The binder covered a mostly helical surface of regulatory protein GemA, from Pseudomonadota. An acidic cluster lay beside a nonpolar stretch of helix there, with a short loop and further helices close by.

Target sequence, possibly one domain of the protein: MPRAEPDSLRRACAPADVTQPMPIGDGGHARGHEEMTMDARRRRLIAQAHLAAKQAGCVDEEDRRAVQRIVTGKSSCLDMTVAELVRLIDHWGKLGAQVRASAPEAAQAPGMVTRWQLATIERLAWEMGWDDGLEDARLVAFLRRTARVDAARWLTREAASSVISGLSRWKRQRAKREVSA

Starting design, a 73-residue minibinder: DKLEIVLKLIKRAIKRLKSSKKGKPFPNFHYIYFAVKQVEGSVDSEQKKKLKKAVKKLKKAIKKKKKKKKKKQ

Here is the predicted structure of the unmutated complex.
């Protein structure tokens, strides 16, 4: 009988109940090295998710929890599974966070634009006022003119570096006018 | 549900933009646009129009902030 799916309750603070088992193992509380590693991994992923959100510019806590709910369905990282935390960190990585949850360099084609370069280009486009980011028509026109590609994902690593330098110079010129007081 | 969450994200961003002091670079609201894209796939056409209108308000607020900054120089 007992293998009932307990559930659903946030009774973490009042355990006492019964029938349920906490099986003797509470699940893995008396676990070996691997269970402790998984718990440590989960705590590390939570910290990485918070850092990644900050790196992606999402410093407001209400905004961060809102994005977390949109991406994972859960407002708090404490309620997320490891898979959900990885998905969240990858989401922030698309926004320019440098913290990684998956094997980053192994997921990139050799010689082609890196994930970091794409995030940098997108951030620069946004700072230039190109609100559609990597899909903004003005960025696409720039890419076609300077690197003869239709989208940033087709850039070689060298071309992406050149695009970043060009956009950075352009942004600096605008920032100079904005801040020259 | 998710629509309301994103609309509140945009509202808070506009409020923060209006109250931010400026000589500083503009805030990075790129995560809001990604959240909009996440939601656009799951809303009907009327909700999508409401989302696009809210995004236009944010873009308009950004442009207005840029104009006031130039004017005060």

All structures and outcomes here were computed, and no affinity was measured. Edits are always in the binder, and the residues they touch are the target's.

## Step 1: positions 12, 29, 30 and 62

Arginine 12 went to tryptophan, phenylalanine 29 to alanine, histidine 30 to asparagine and isoleucine 62 to valine. Arg12 had formed salt bridges with Glu62 and Asp63, and His30 had touched Leu95 and hydrogen-bonded to Glu122. Ile62 had rested on Trp126, while Phe29 had no stable contact.

Predicted affinity after these edits was greatly reduced, and no reliable pose emerged. Removing a positive charge beside the acidic cluster was one plausible cause among several.

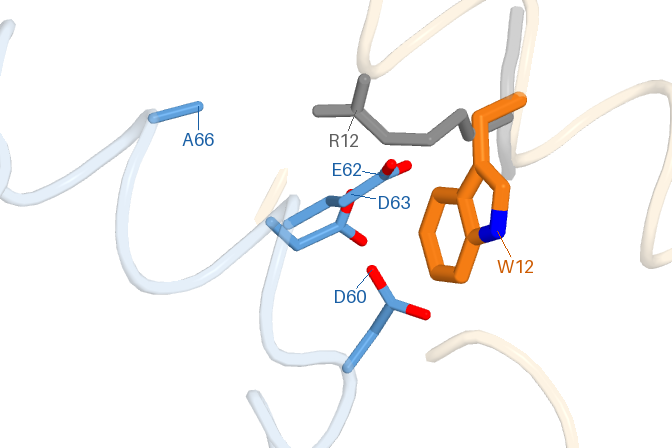
Arginine 12 to tryptophan, overlaid on the earlier pose near target Asp60, Glu62 and Asp63, with the old side chain gray, the new one orange and the target blue. Here and below, any dashes link polar atoms that lie close in one sampled model; some don't hold up in repeat predictions, and the text doesn't count them.

## Step 2: positions 5 and 31

Isoleucine 5 went to aspartate and tyrosine 31 to serine. Ile5, on the first helix, had lain against Ala66, Arg69 and Ile70. Tyr31, on the second, had covered Gly57, Cys58 and Asp63 and hydrogen-bonded to Asp63.

The mutant was expected to bind far less avidly than the starting design. It could not be placed with confidence, perhaps because serine was too short to replace the ring and its hydrogen bond.

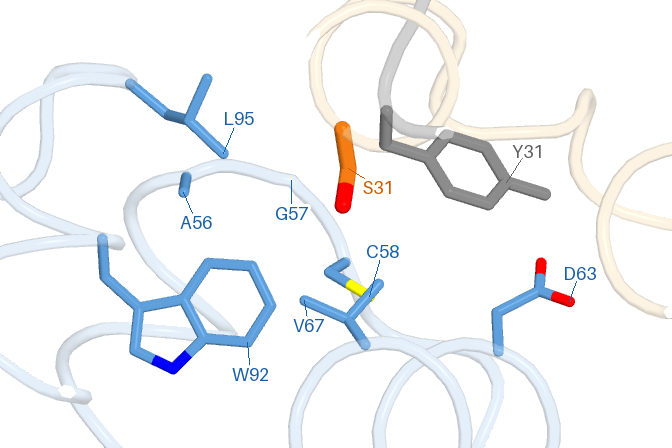
Tyrosine 31 to serine, with target Gly57, Cys58 and Asp63.

## Step 3: positions 12 and 16

Arginine 12 went to asparagine and arginine 16 to glycine. One helical turn apart, the arginines had together formed salt bridges with Asp60, Glu62 and Asp63.

Per the model, the pair lowered affinity sharply. Asn12 only grazed Glu62 and Asp63, and Gly16 held no contact. The acidic cluster apparently needed positive partners, though glycine may also have loosened the helix.

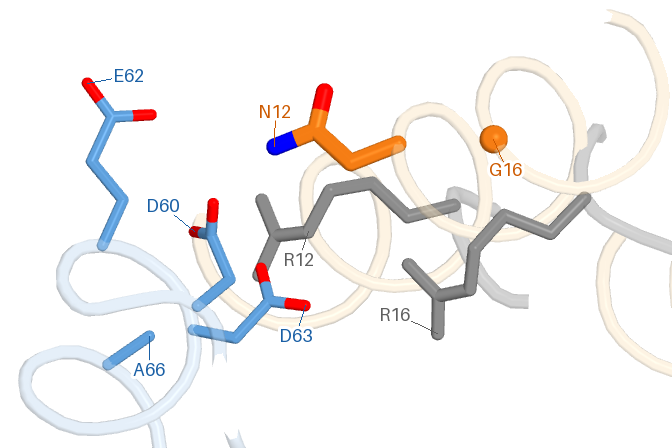
Arginine 12 to asparagine and arginine 16 to glycine, with target Asp60, Glu62 and Asp63.

## Step 4: positions 5 and 34

Isoleucine 5 went to aspartate, this time with phenylalanine 34 to serine. Ile5 had touched Ala66, Arg69 and Ile70, and Phe34 had leaned on His91 and Leu95.

All told, this variant was predicted to bind more strongly, and it became the best design so far. Asp5 kept those neighbors and added a salt bridge to Arg69, while Ser34 touched only Leu95. The binder's Arg12 also gained a bridge to Asp60. Better charge pairing may have helped, but neither edit was tested alone. Since Asp5 was tolerated here, losing Tyr31 probably explained step 2.

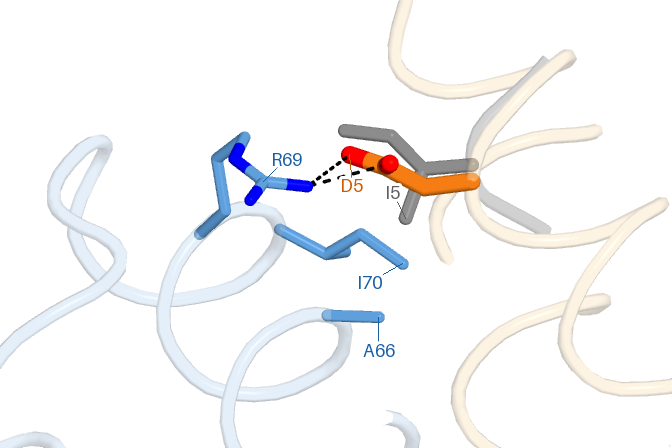
Isoleucine 5 to aspartate, with target Ala66, Arg69 and Ile70.

## Step 5: positions 12 and 16

Arginine 12 went to glutamate and arginine 16 to methionine. Both had bridged to Asp60 and Asp63, and Arg12 had also held Glu62 by its side chain and backbone.

The modelled variant associated far less readily than the best design so far and had no dependable pose. Glutamate probably repelled the acidic cluster, and methionine offered length without charge.

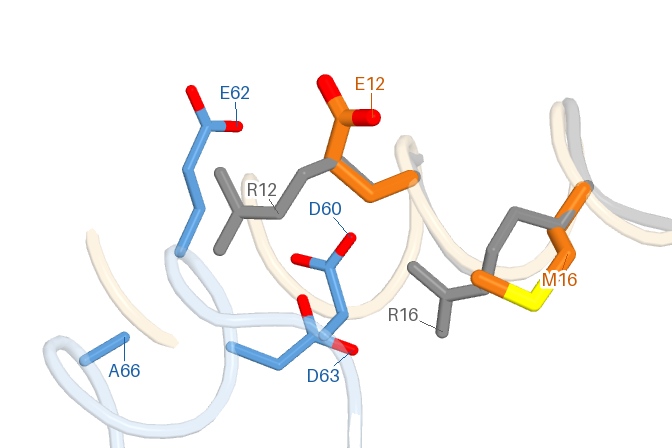
Arginine 12 to glutamate and arginine 16 to methionine, overlaid on the earlier pose near target Asp60, Glu62 and Asp63.

## Step 6: positions 2, 28, 31 and 38

Lysine 2 went to leucine, asparagine 28 and tyrosine 31 to serine, and glutamine 38 to isoleucine. Lys2 and Gln38 had both touched Ile70, hydrogen-bonding to its backbone and to His91, respectively. Asn28 had bonded to the Ala56 backbone, and Tyr31 had spanned Gly57, Cys58 and Asp63.

Computed affinity after these edits was much reduced. As in step 2, a design carrying Ser31 lacked a trustworthy pose, although the other edits could have contributed.

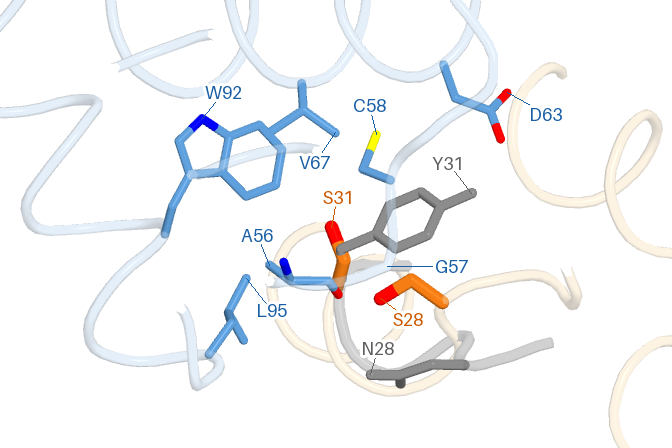
Tyrosine 31 and asparagine 28 to serine, overlaid on the earlier pose near target Ala56, Gly57, Cys58 and Asp63.

## Step 7: positions 2, 5, 9 and 12

Lysine 2 went to histidine, aspartate 5 to serine, leucine 9 to methionine and arginine 12 to histidine. Along the first helix, Lys2 had held Ile70, Asp5 had paired with Arg69, Leu9 had touched Asp63, Ala66 and Val67, and Arg12 had bridged the acidic cluster.

This mutant was expected to bind less avidly than the best design so far. His2 touched Arg69 and Ile70, Ser5 only brushed Ala66, and Met9 lost Ala66. His12 hydrogen-bonded to Asp60, which lost its bridge to the binder's Arg16. The loss of salt bridges was a likely cause.

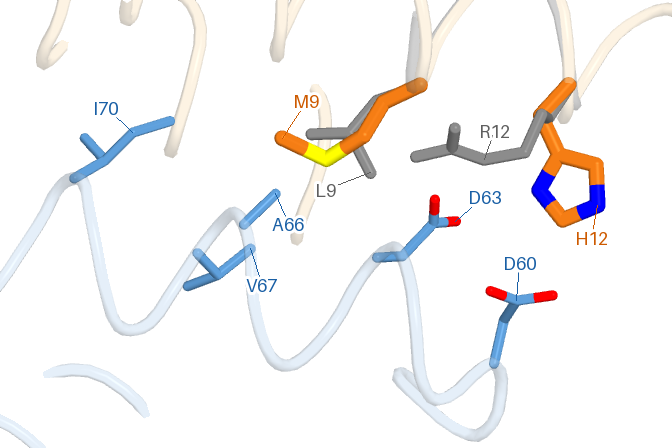
Leucine 9 to methionine and arginine 12 to histidine, with target Asp60, Asp63, Ala66 and Val67.

## Step 8: positions 2, 6, 13 and 38

Lysine 2 went to leucine, valine 6 to alanine, alanine 13 to glycine and glutamine 38 to isoleucine. Lys2 and Gln38 had flanked Ile70, bonding to its backbone and to His91, respectively. Val6 had skimmed Ile70, and Ala13 had no lasting contact.

Per the model, these edits boosted affinity, and all four were carried forward. Leu2 and Ile38 sat against Ile70 without the old hydrogen bonds, while Ala6 and Gly13 changed little in contact. The binder's Arg12 lost its links to Asp60 and the Glu62 backbone. Nonpolar neighbors plausibly suited Ile70, though no edit was isolated. The presence of Leu2 and Ile38 here pointed to the serines as the trouble in step 6.

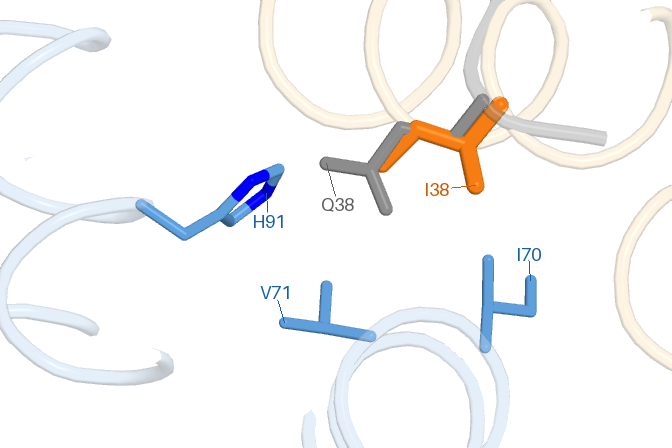
Glutamine 38 to isoleucine, with target Ile70, Val71 and His91.

## Step 9: positions 7 and 22

Leucine 7, in the first helix, went to methionine, and lysine 22, in a loop, to alanine. Neither had steadily touched the target.

All told, predicted binding was about the same, and the edits were not kept. Both new residues also stayed off the interface, which probably explained the result.

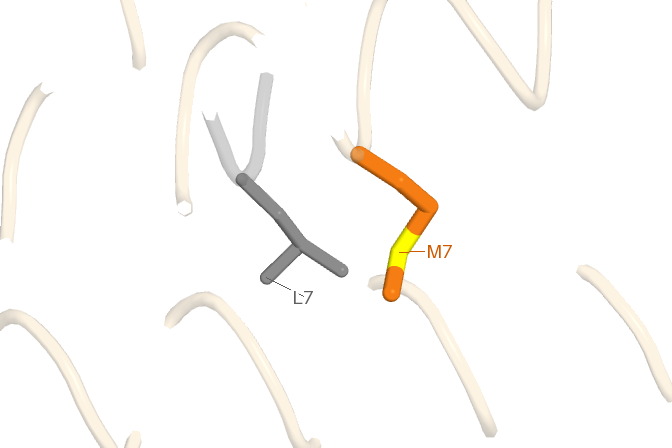
Leucine 7 to methionine, with no target residue close enough to draw.

## Step 10: positions 1, 2, 12 and 34

Aspartate 1 went to isoleucine, leucine 2 to tyrosine, arginine 12 to asparagine and serine 34 to tryptophan. Asp1 had no stable partner by then, Leu2 had touched Ile70 and Ser34 had touched Leu95. Arg12 had bridged Glu62 and Asp63.

The variant was predicted to associate less readily than the best design so far. Ile1 stayed clear, Tyr2 added Arg69, and Trp34 still reached only Leu95. Asn12 hydrogen-bonded to Asp63, while the binder's Lys8 picked up a bridge to Glu62 and its Asp5 packed less against Arg69. The new contacts apparently could not replace the arginine.

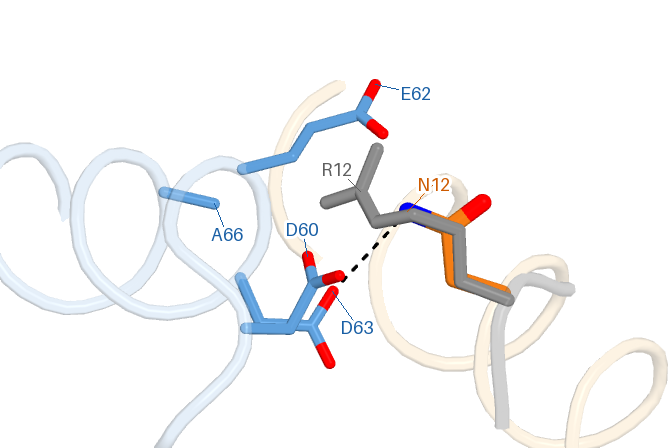
Arginine 12 to asparagine, with target Asp60, Glu62 and Asp63.

## Step 11: positions 29, 31, 33 and 37

On the second helix, phenylalanine 29 went to valine, tyrosine 31 to proline, tyrosine 33 to phenylalanine and lysine 37 to serine. Only Tyr31 had substantial contacts, with Gly57, Cys58 and Asp63, while Tyr33 had grazed Trp126.

Modelled affinity after these edits was reduced. Pro31 touched just Cys58, and the other three had no steady partner. The binder's Arg12 regained its bond to the Glu62 backbone, but losing the tyrosine's packing and hydrogen bond probably mattered more.

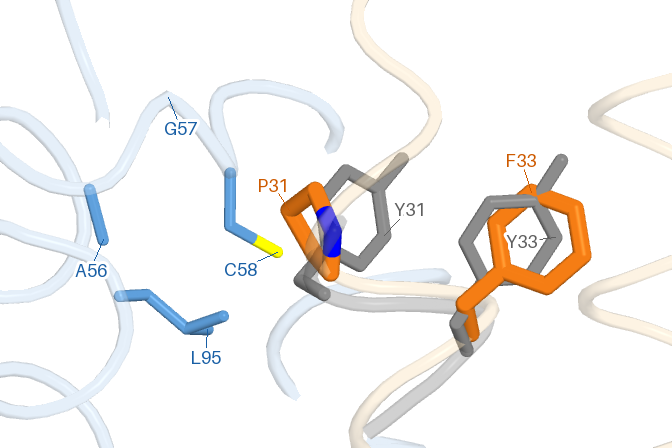
Tyrosine 31 to proline and tyrosine 33 to phenylalanine, with target Ala56, Gly57, Cys58 and Leu95.

## Step 12: positions 2, 5, 33 and 70

Leucine 2 went to isoleucine, aspartate 5 to tyrosine, tyrosine 33 to histidine and lysine 70 to glutamate. Leu2 had touched Ile70, and Asp5 had lain on Ala66, Arg69 and Ile70, bridging to Arg69. Tyr33 had brushed Trp126, and Lys70 had no regular contact.

The mutant was expected to bind about as avidly as the best design so far, which stayed in place. Packing was preserved, and the binder's Arg12 gained the Glu62 backbone bond. Tyr5 lacked the salt bridge, suggesting that this bridge was dispensable when packing remained.

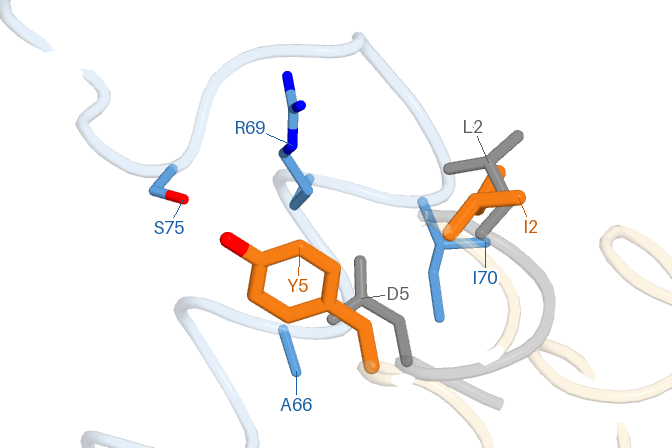
Aspartate 5 to tyrosine and leucine 2 to isoleucine, with target Ala66, Arg69 and Ile70.

## Step 13: positions 2, 5, 31 and 38

Leucine 2 went to serine, aspartate 5 to glutamate, and tyrosine 31 and isoleucine 38 to phenylalanine. Leu2 and Ile38 had flanked Ile70, Asp5 had paired with Arg69, and Tyr31 had hydrogen-bonded to Asp63.

Per the model, these edits lowered affinity. Glu5 kept its bridge and Phe38 added Val71, but Ser2 scarcely reached Ile70. Phe31 retained the ring's packing without the hydrogen bond. Either loss could have been responsible.

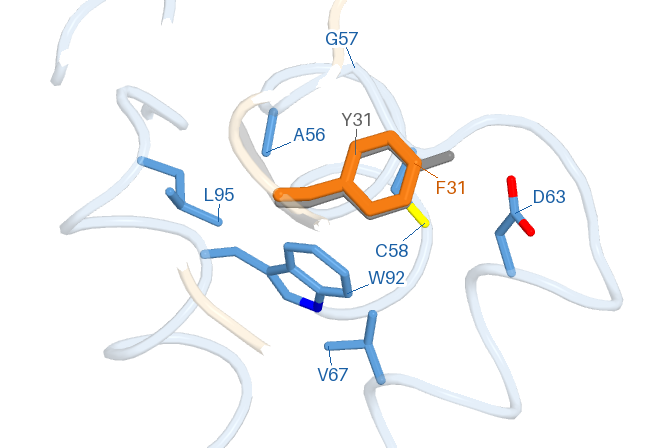
Tyrosine 31 to phenylalanine, with target Gly57, Cys58 and Asp63.

## Step 14: positions 16 and 38

Arginine 16 and isoleucine 38 both went to glutamate. Arg16 had bridged Asp60 and Asp63, and Ile38 had rested on Ile70.

All told, the variant was predicted to bind far more weakly. Glu16 held no contact, and Glu38 only skimmed Ile70 and His91. The binder's Asp5 also lost its packing on Ala66, and its His30 that on Leu95. Negative charge probably suited neither the acidic cluster nor the nonpolar patch.

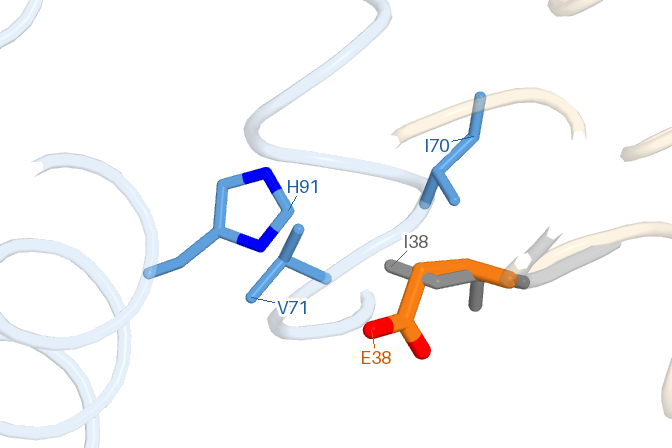
Isoleucine 38 to glutamate, with target Ile70, Val71 and His91.

## Step 15: positions 7 and 71

Leucine 7 went to methionine and lysine 71, on the third helix, to alanine. Neither had a persistent contact.

The modelled variant associated about as readily as the best design so far and was not kept. As in step 9, the replacements remained off the interface.

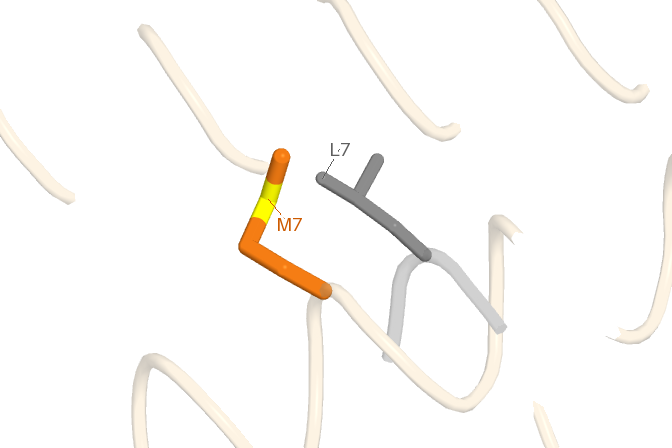
Leucine 7 to methionine, with no target residue within drawing range.

## The resulting design

The best design overall came from step 8, combining Asp5 and Ser34 with Leu2, Ala6, Gly13 and Ile38. It had a confidently modelled interface and was predicted to bind more strongly than the start.

Final sequence: DLLEDALKLIKRGIKRLKSSKKGKPFPNFHYIYSAVKIVEGSVDSEQKKKLKKAVKKLKKAIKKKKKKKKKKQ

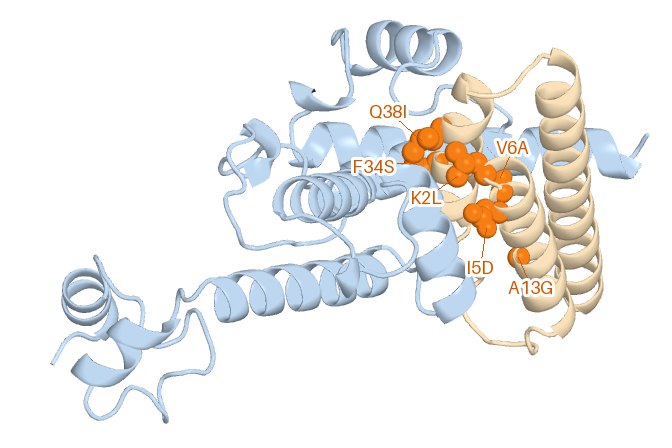
The final complex, with the target pale blue, the binder pale orange and side chains that differ from the start as orange spheres.

## What GemA wants from a binder

The predictions favored arginines at binder positions 12 and 16, facing target Asp60, Glu62 and Asp63. They also favored tyrosine at 31, covering target Gly57 and Cys58 and hydrogen-bonding to Asp63. Every variant that replaced one of these three fared worse, though always with more than one edit.

Around target Ile70, the models favored aliphatic side chains at binder positions 2 and 38, with Ala35 and Val39 completing the patch. Position 5 accepted aspartate or tyrosine against target Ala66, Arg69 and Ile70, and serine sufficed at 34. The binder's Leu9, Asn28 and His30 added contacts with target Val67, Ala56 and Glu122, respectively, but their individual worth remained unresolved.

The predictions argued against neutral or acidic residues facing the acidic cluster, giving up the ring or hydroxyl at 31, and putting serine at 2 or glutamate at 38 beside target Ile70.